Researcher: The target is the pH 6 antigen of Yersinia pestis: STVINSKDVSGEVTVKQGNTFHVDFAPNTGEIFAGKQPGDVTMFTLTMGDTAPHGGWRLIPTGDSKGGYMISADGDYVGLYSYMMSWVGIDNNWYINDDSPKDIKDHLYVKAGTVLKPTTYKFTGRVEEYVF

The starting design is an antibody Fv: VH: QVELVQSGAEVKKPGESLKISCKGSGYTFTSYELGWVRQAPGKGLEWMGIIHPGLSLIRYSPSFQGQVTISADKSISTAYLQWSSLKASDTAMYYCARVRLRPGGAAFDYWGQGTLVTVSS VL: DIALTQPASVSGSPGQSITISCTGTSSDKVIILSVSWYQQHPGKAPKLMIYEVSKRASGVSNRFSGSKSGNTASLTISGLQAEDEADYYCSSKDVKLNIVVFGGGTKLTVL

Predicted complex (target, then binder):
């Protein structure tokens, strides 16, 4: 073959110290409009992880959120669902058994057909990391 | 096909012990809660308690705490309801039912056929 | 004490619509947040009809619908048919006490 053109390429990868226990819980940054929701709509995102040994994670709704609800400023309750975690009725929390050092990235969402009012909805909870 | 199959009808005398069973198939037994519901003759449904076999968690209704024992053997996908000393008032139909996995409520989506327990002298 | 109150009986003629109510006796509206409804024919196990107030269980006719207002959940059966004659139970979970409650049941008669 005959070389017609060439270009040198290079790059760097920075390897960082692994993260310790960390949790990020945040409202969805997209706009959410009142009315009957045409599809599933994320209300909150949850990222949690630990590179140290562990067995799993639970998200425990607290206060008015007990039972897995967000509550409006007007006192209305709207149920939330998780893509990554399973619900345990006996303990009233979500859980996932996962020992991976990779972050778990989850969404708390409302299902299609949920009616939302033009008001603020709040969730409070506690994240726990556990071992077996 | 989710199925809950209960043990057969029982005729007992007061003071006798009894253990009835509920075998689940067609789903991952250890991933769902399973509840027990009593129906006395001509009466309504009463929740007795719930078990999570995979997590080894049990919760009893206050009305039945200390009156019965709920347990499971996950190796054979079977839950149990047990009395150490039956009373005539334990005469009822007993159902097991699977809890739909969701927050905020307990909806029983699949039911066993029922086990009739008759306690008489 | 947490309870769900249902009428003892309701009746209707074929083709009509009927509604069965389920009212929480506690002032705490939390008991009504996630109501489910069960149909029970004589000698048979209950069958889940409605969950999460208004969602139909798989295979349930769209003649069955659920709603709530205030402290009362409602099951509505439209286009009433003879096979709808059965007992109907509401159920909900008291999330504060973490207990399950059934209503007393409603006998539906199709005239």
């Amino acid at each position: 073959s005959t070389v017609i053109n060439s270009k040198d390429v290079s790059g760097e990868v920075t390897v960082k110290q692994g993260n310790t226990f960390h949790v990020d819980f945040a409202p969805n940054t997209g706009e959410i409009f009142a009315g009957k929701q045409p599809g599933d709509v994320t209300m909150f995102t949850l990222t949690m992880g630990d590179t140290a040994p562990h067995g799993g994670w639970r998200l425990i709704p607290t206060g008015d959120s007990k039972g897995g609800y967000m509550i409006s400023a007007d006192g209305d309750y709207v149920g939330l669902y998780s893509y990554m975690m399973s619900w345990v009725g006996i303990d009233n929390n979500w859980y996932i058994n996962d020992d991976s050092p990779k972050d778990i990235k989850d969404h708390l969402y409302v299902k299609a057909g949920t009616v939302l009012k033009p008001t603020t909805y709040k969730f409070t909870g506690r994240v726990e990391e556990y071992v077996f | 096909q989710v199925e809950l199959v209960q043990s057969g009808a029982e005729v007992k005398k007061p003071g006798e012990s009894l253990k009835i069973s509920c075998k689940g198939s067609g789903y991952t037994f250890t991933s769902y809660e399973l509840g027990w519901v009593r129906q006395a003759p001509g009466k309504g449904l009463e929740w007795m308690g719930i078990i999570h076999p995979g997590l080894s968690l049990i919760r009893y209704s206050p009305s039945f705490q200390g009156q019965v024992t709920i347990s499971a053997d996950k190796s054979i996908s079977t839950a149990y309801l047990q009395w150490s000393s039956l009373k005539a008032s334990d005469t009822a139909m007993y159902y097991c039912a699977r809890v739909r996995l969701r927050p905020g409520g307990a909806a029983f989506d699949y039911w066993g056929q029922g086990t009739l327990v008759t306690v008489s002298s | 004490d947490i309870a769900l109150t249902q009428p003892a009986s309701v009746s209707g003629s074929p083709g009509q619509s009927i509604t069965i109510s389920c009212t929480g006796t506690s002032s705490d509206k939390v008991i009504i947040l996630s109501v489910s409804w069960y149909q029970q024919h004589p000698g048979k196990a209950p069958k889940l009809m409605i969950y999460e107030v208004s969602k139909r269980a798989s295979g349930v006719s769209n003649r069955f619908s659920g709603s709530k207002s205030g402290n009362t959940a409602s099951l509505t059966i439209s286009g009433l048919q003879a096979e709808d004659e059965a007992d109907y139970y509401c159920s909900s979970k008291d999330v504060k006490l973490n207990i399950v409650v059934f209503g007393g049941g409603t006998k539906l008669t199709v005239l």

How does it sit?

Modeller: Every structure and binding change here is computed, with no measurement to confirm it. Numbering is sequential along each chain, and residues without a heavy-chain or light-chain label are the target's.

Heavy-chain Glu33 and light-chain Lys93 and Asn98 hydrogen-bond to the backbone of the target's Gly89–Ile90 loop. Heavy-chain Pro103 rests against Tyr81, Trp87 and Trp94, while light-chain Leu33 covers Tyr69 and Tyr77.

Researcher: Light-chain Asn98, in CDR-L3, bonds to the Ile90 backbone. Rate Asn98Thr: helps, hurts, or neutral?

Modeller: It hurts predicted binding. Threonine touches Ile90 and bonds to Asn92, but gives up the backbone bond, which may contribute.

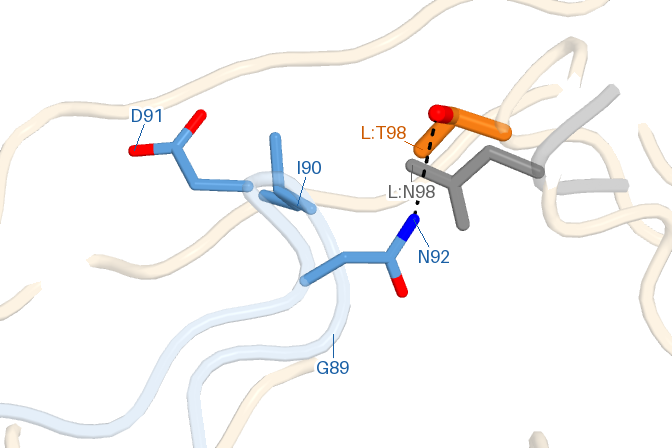
Light-chain Asn98Thr beside Ile90 and Asn92, with the old side chain gray, the new one orange and target residues blue. In every panel, a dashed line is a polar contact in that particular model; some don't hold up in repeat predictions, and the text doesn't count them.

Researcher: Does light-chain Asn98Ser, at that same backbone contact, make the binder stickier?

Modeller: No, less sticky in the model. Serine keeps the Ile90 bond and adds one to Asn92, but light-chain Val95 loses Gly67 and Asn92. That backbone bond alone apparently cannot replace asparagine's fit.

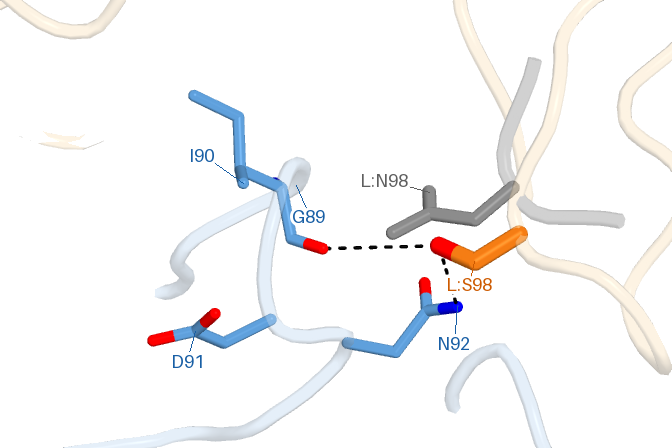
Light-chain Asn98Ser beside target Ile90 and Asn92.

Researcher: Heavy-chain Arg100 and light-chain Lys55 lie near Lys111, while light-chain Val95 touches Lys66, Gly67 and Asn92. Assume heavy-chain Arg100Leu with light-chain Lys55Glu and Val95Gln. Is binding predicted to drop?

Modeller: No, it's predicted to rise, making this the running best. The leucine has no lasting contact, the glutamate grazes Lys111, and the glutamine keeps valine's partners. Light-chain Glu52 gains a salt bridge to Lys111. Relieving repulsion between positive charges is a plausible reason, though no mutation is isolated.

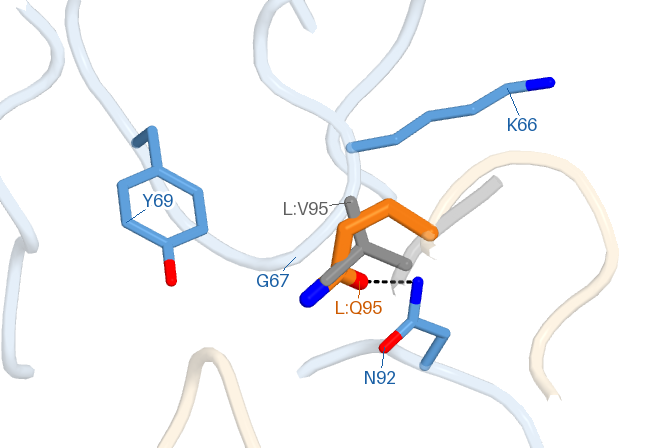
Light-chain Val95Gln beside target Lys66, Gly67 and Asn92.

Researcher: Light-chain Asn98 now bonds to the Gly89 and Ile90 backbone and touches Asn92. How does Asn98Thr rate here?

Modeller: It's predicted to hurt. Threonine only brushes those three, suggesting that its short, branched side chain fits this loop poorly.

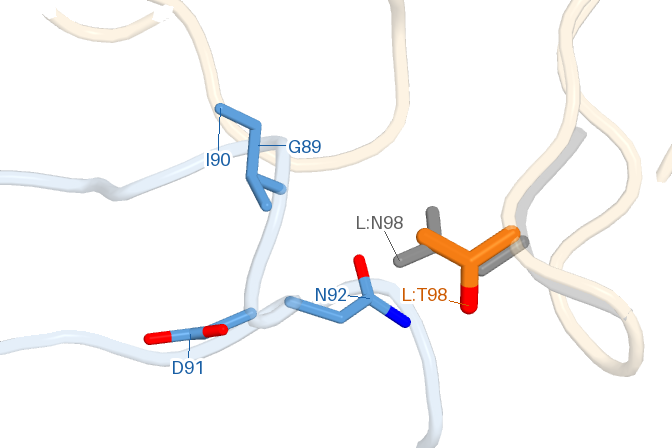
Light-chain Asn98Thr beside target Gly89, Ile90 and Asn92.

Researcher: Light-chain Glu52, in CDR-L2, bonds to Tyr81 and pairs with Lys111. Does Glu52Asn, with light-chain Asn98Gln at the Gly89–Ile90 loop, make it stickier?

Modeller: No, far less sticky by prediction, with no reliable placement on the target. Losing the charge pair or lengthening the loop-binding amide could each be responsible.

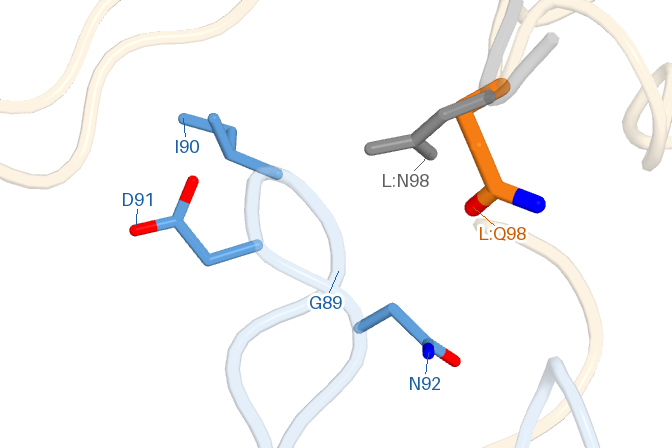
Light-chain Asn98Gln with target Gly89 through Asn92.

Researcher: In CDR-H3, heavy-chain Leu101 grazes Trp87, and heavy-chain Arg102 lies on Tyr81 near Lys111. Assume Leu101Asn and Arg102Glu, plus light-chain Gln95Val at Lys66, Gly67 and Asn92. Does predicted binding drop?

Modeller: No, it's predicted to stay level, so the running best stands. The glutamate forms a salt bridge with Lys111, the asparagine still grazes Trp87, and the valine loses Lys66. Gains and losses may cancel.

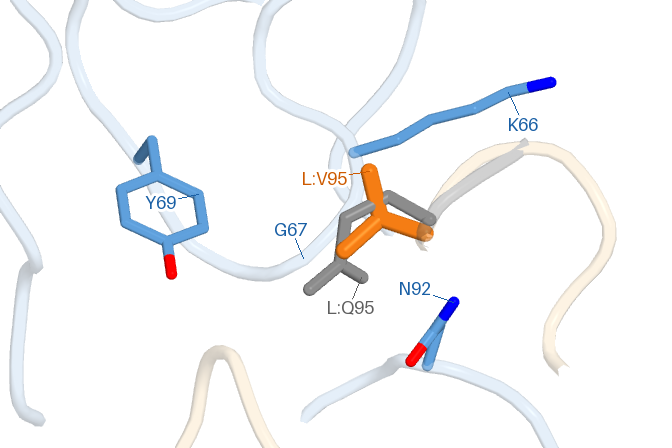
Light-chain Gln95Val beside target Lys66, Gly67 and Asn92.

Researcher: Light-chain Gln95 touches Lys66 and Gly67 and bonds to Asn92. Does Gln95Ile help, hurt, or neither?

Modeller: Neither, in the prediction, and glutamine stays. Isoleucine keeps the packing without the hydrogen bond, so that bond seems dispensable.

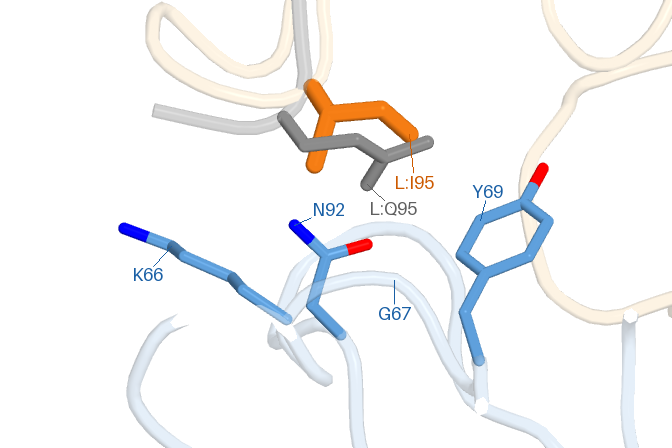
Light-chain Gln95Ile beside target Lys66, Gly67 and Asn92.

Researcher: Heavy-chain Leu101 skims Trp87, and light-chain Val30, in CDR-L1, now has no consistent partner. Do Leu101Asn and Val30Gly together make it stickier?

Modeller: Yes, stickier as modelled, and this mutant becomes the running best. Neither position gains a contact, although heavy-chain Glu33 now meets Val88. The contacts don't clearly explain the improvement.

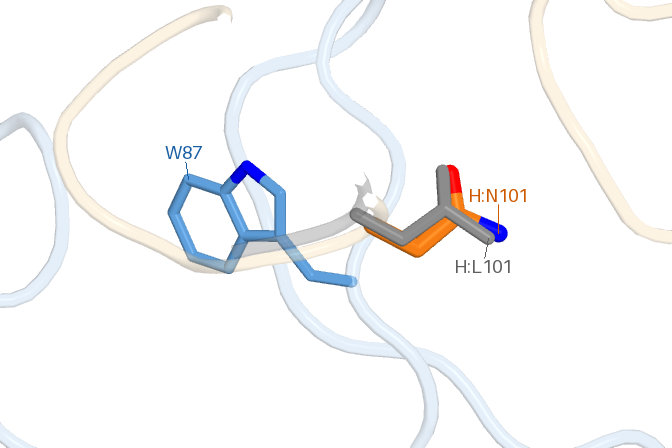
Heavy-chain Leu101Asn beside target Trp87.

Researcher: Heavy-chain Glu33, in CDR-H1, lies along Val88 to Ile90, bonding to the backbone, and light-chain Leu33 covers Tyr69 and Tyr77. Given heavy-chain Glu33Ile and light-chain Leu33Val, is binding predicted to drop?

Modeller: Yes, it's predicted to drop sharply, and no dependable pose emerges. Isoleucine's side chain cannot hydrogen-bond and valine has less reach, so either could contribute.

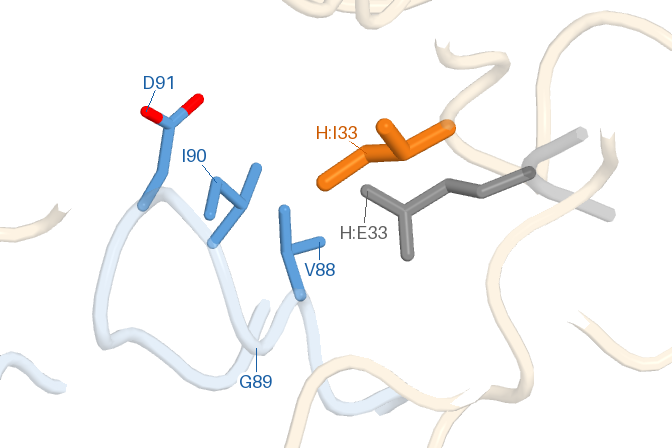
Heavy-chain Glu33Ile with target Val88 through Asp91.

Researcher: Heavy-chain Gly104, in CDR-H3, bonds through its backbone to Gly67 and Tyr69. How does Gly104Pro rate?

Modeller: It helps predicted binding slightly and joins the running best. Its backbone now bonds to Trp87. Heavy-chain Asn101 gains a bond to Ser86 and heavy-chain His52 one to Tyr95, while light-chain Glu52 loses its Tyr81 bond. Proline may stiffen the loop in a useful shape.

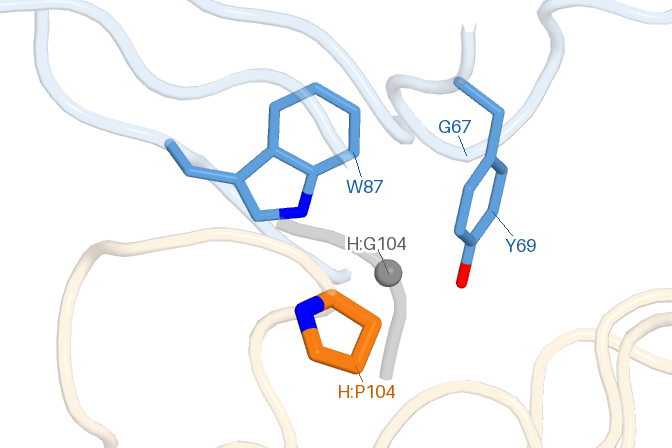
Heavy-chain Gly104Pro among target Gly67, Tyr69 and Trp87.

Researcher: Does heavy-chain Pro104Arg, at that Trp87 contact, make it stickier?

Modeller: No, it's predicted to be much less sticky. Arginine bonds to Gly67, Gly68, Leu80 and Tyr81, but the Trp87, Ser86 and Tyr95 bonds go. Accommodating its bulk may distort the loop despite the added contacts.

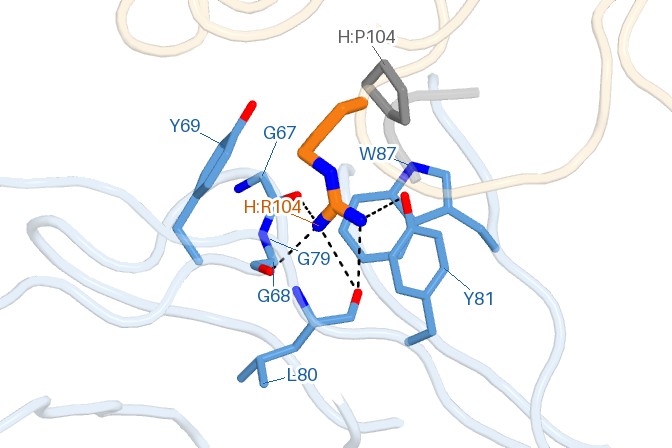
Heavy-chain Pro104Arg among target Gly67, Tyr69, Leu80 and Tyr81.

Researcher: Assume heavy-chain Glu33Leu alone, replacing the glutamate that bonds to Gly89 and Ile90. Is binding expected to fall?

Modeller: Yes, a steep fall is predicted, with the binder's placement uncertain. A hydrocarbon side chain cannot accept hydrogen bonds from backbone amides, which probably costs an anchor.

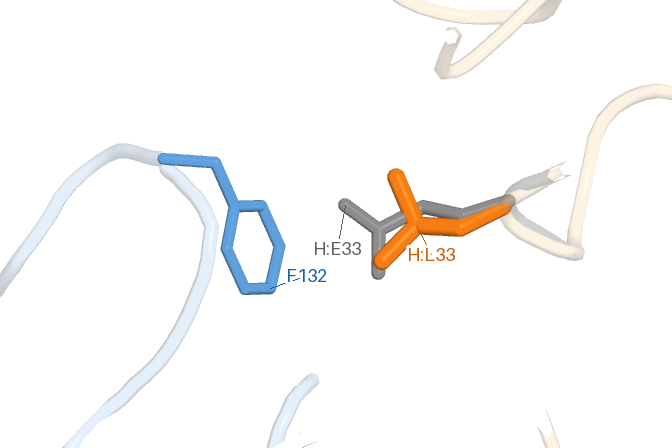
Heavy-chain Glu33Leu near target Phe132, with the old binder laid onto the new pose.

Researcher: Heavy-chain Arg102 touches Tyr81 and bonds to Tyr109, and heavy-chain Pro103 meets Tyr81, Trp87 and Trp94. Rate Arg102Lys with Pro103Ile.

Modeller: The pair hurts computed binding. Lysine turns to the Met85 backbone, isoleucine keeps only Tyr81, and light-chain Glu52 loses its salt bridge. Proline's ring may suit the tryptophans better, but the two effects aren't separated.

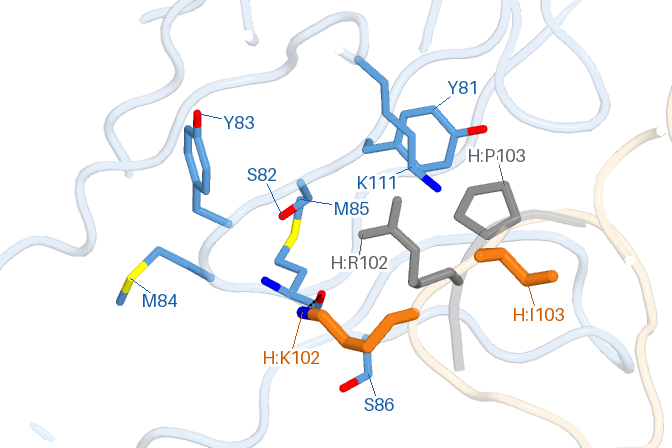
Heavy-chain Arg102Lys and Pro103Ile near target Tyr81, Met85 and Lys111.

Researcher: Heavy-chain Pro104 bonds to Trp87, light-chain Gln95 now only skims the patch around Gly67, and light-chain Asn98 bonds to Gly89, Ile90 and Asn92. Do Pro104Met, Gln95Val and Asn98Thr make it stickier?

Modeller: No, far less sticky in the model, with no trustworthy pose to inspect. The single mutants make the loss of proline and asparagine the likelier causes.

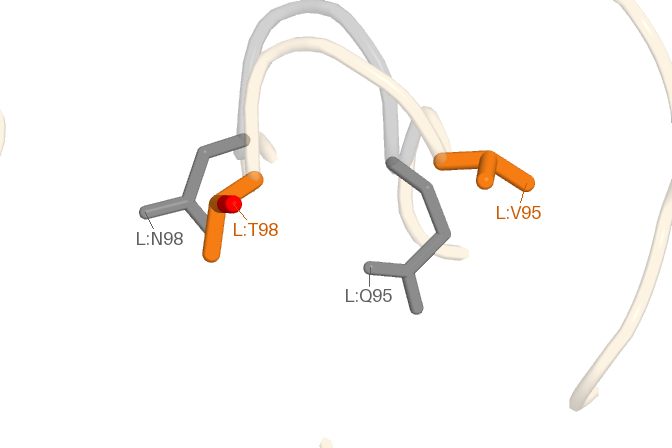
Light-chain Asn98Thr and Gln95Val, with the old binder laid onto the new pose and no target residue close enough to draw.

Researcher: Assume heavy-chain Glu33Asp, where glutamate touches Val88 and bonds to Gly89 and Ile90. Is binding predicted to drop?

Modeller: Yes, it's predicted to drop a long way. Aspartate keeps those contacts, yet heavy-chain Pro103 loses both tryptophans and heavy-chain Arg102 leaves Tyr81. The shorter acid may hold the loop only at the expense of CDR-H3 packing.

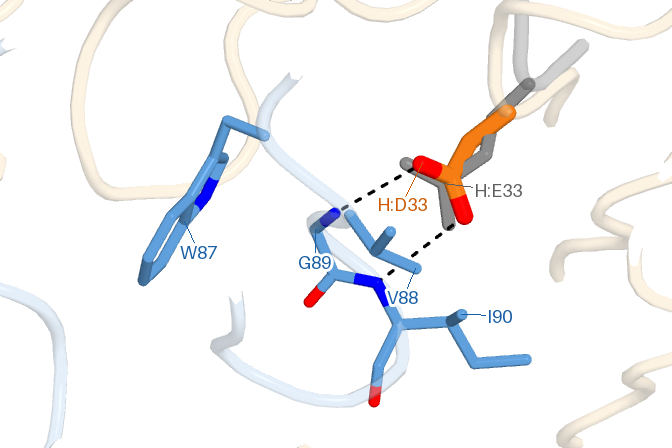
Heavy-chain Glu33Asp beside target Trp87 through Ile90.

Researcher: Rate heavy-chain Arg102Glu, at Tyr81 and Tyr109, together with light-chain Gln95Val, at its faint contact around Gly67.

Modeller: Neutral by prediction, so neither is kept. Glutamate pairs with Lys111 and valine settles against Lys66 and Gly67, but the Ser86 and Tyr95 bonds disappear, perhaps an even trade.

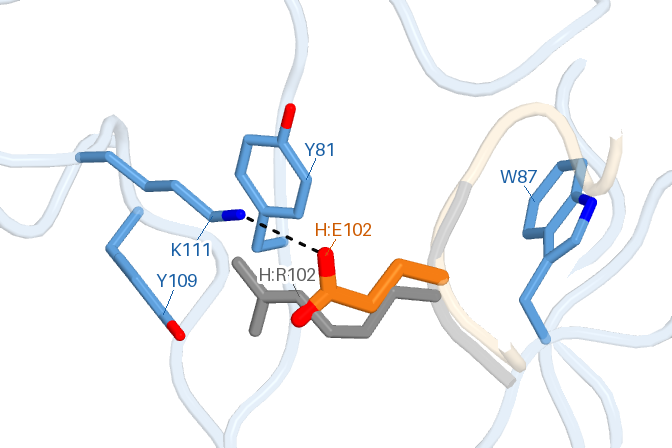
Heavy-chain Arg102Glu among target Tyr81, Tyr109 and Lys111.

Researcher: Does heavy-chain Pro104Val, where the backbone bonds to Trp87, make it stickier?

Modeller: No, much less sticky as computed. Valine bonds to Gly67, as glycine does, and presses on Tyr69 and Gly79 instead of holding Trp87. Since glycine is only slightly behind proline, a projecting side chain seems the likelier problem.

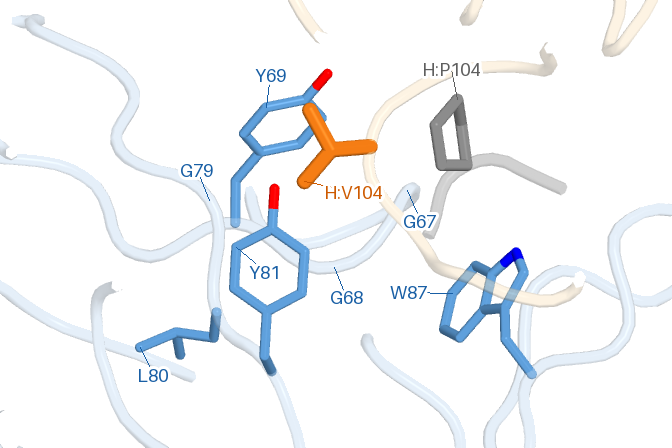
Heavy-chain Pro104Val among target Gly67, Tyr69, Gly79 and Trp87.

Researcher: Heavy-chain Glu33 holds the Gly89–Ile90 loop, light-chain Lys29 grazes Tyr77, and light-chain Leu33 covers Tyr69 and Tyr77. With Glu33Thr, Lys29Ile and Leu33Val respectively, does predicted binding drop?

Modeller: Yes, the predicted drop is large, and the binder shifts. Threonine loses the loop bonds, isoleucine finds no stable partner, and valine retains only Tyr69. Losing the glutamate probably contributes, given its single mutants.

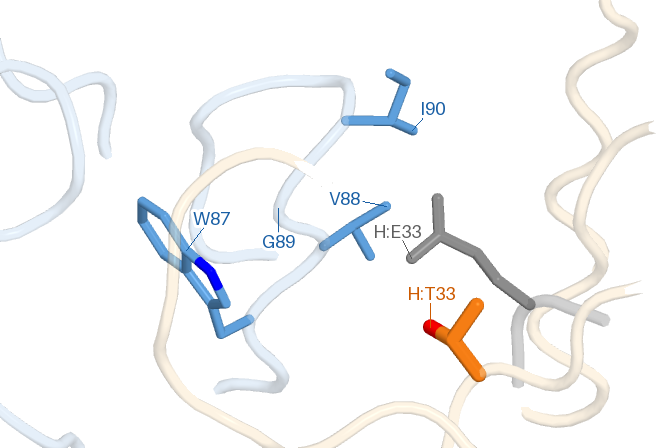
Heavy-chain Glu33Thr with target Trp87 through Ile90.

Researcher: Which design comes out best overall?

Modeller: The one carrying heavy-chain Arg100Leu, Leu101Asn and Gly104Pro with light-chain Val30Gly, Lys55Glu and Val95Gln. Its interface is confidently modelled, and it is predicted to bind far better than the start: VH: QVELVQSGAEVKKPGESLKISCKGSGYTFTSYELGWVRQAPGKGLEWMGIIHPGLSLIRYSPSFQGQVTISADKSISTAYLQWSSLKASDTAMYYCARVLNRPPGAAFDYWGQGTLVTVSS VL: DIALTQPASVSGSPGQSITISCTGTSSDKGIILSVSWYQQHPGKAPKLMIYEVSERASGVSNRFSGSKSGNTASLTISGLQAEDEADYYCSSKDQKLNIVVFGGGTKLTVL

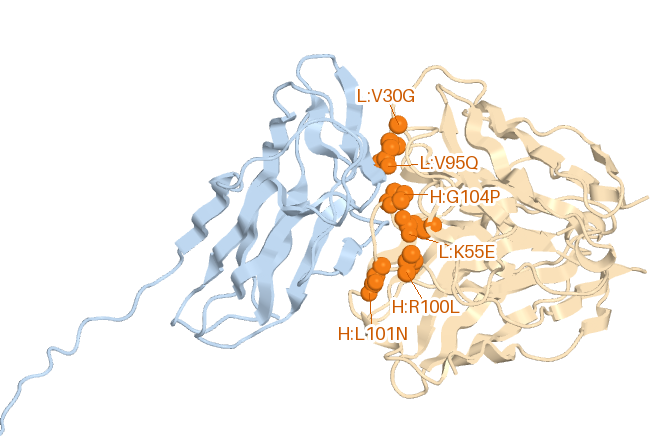
The final complex, with the target pale blue, the binder pale orange and side chains that differ from the start as orange spheres.

Researcher: What does this target want from a binder?

Modeller: The predictions favor polar side chains of precise length against the Gly89–Ile90 backbone: heavy-chain Glu33 and light-chain Asn98, alongside light-chain Lys93. Heavy-chain Ile50, Leu55 and Leu57 supply hydrophobic packing around Val88 and Ile90, though no mutant tests them.

They also favor compact heavy-chain prolines at 103 and 104 by the aromatic patch around Trp87, with heavy-chain Asn101 bonding to Ser86. Near Lys111 they lean toward acids, light-chain Glu52 and Glu55, although mutants adding another at heavy-chain 102 show no net gain. Light-chain 95 is comparatively tolerant.

They argue against shortening heavy-chain Glu33 or making it hydrophobic, swapping light-chain Asn98 for a small hydroxyl residue, and putting a long or branched side chain at heavy-chain 104, even one that adds contacts.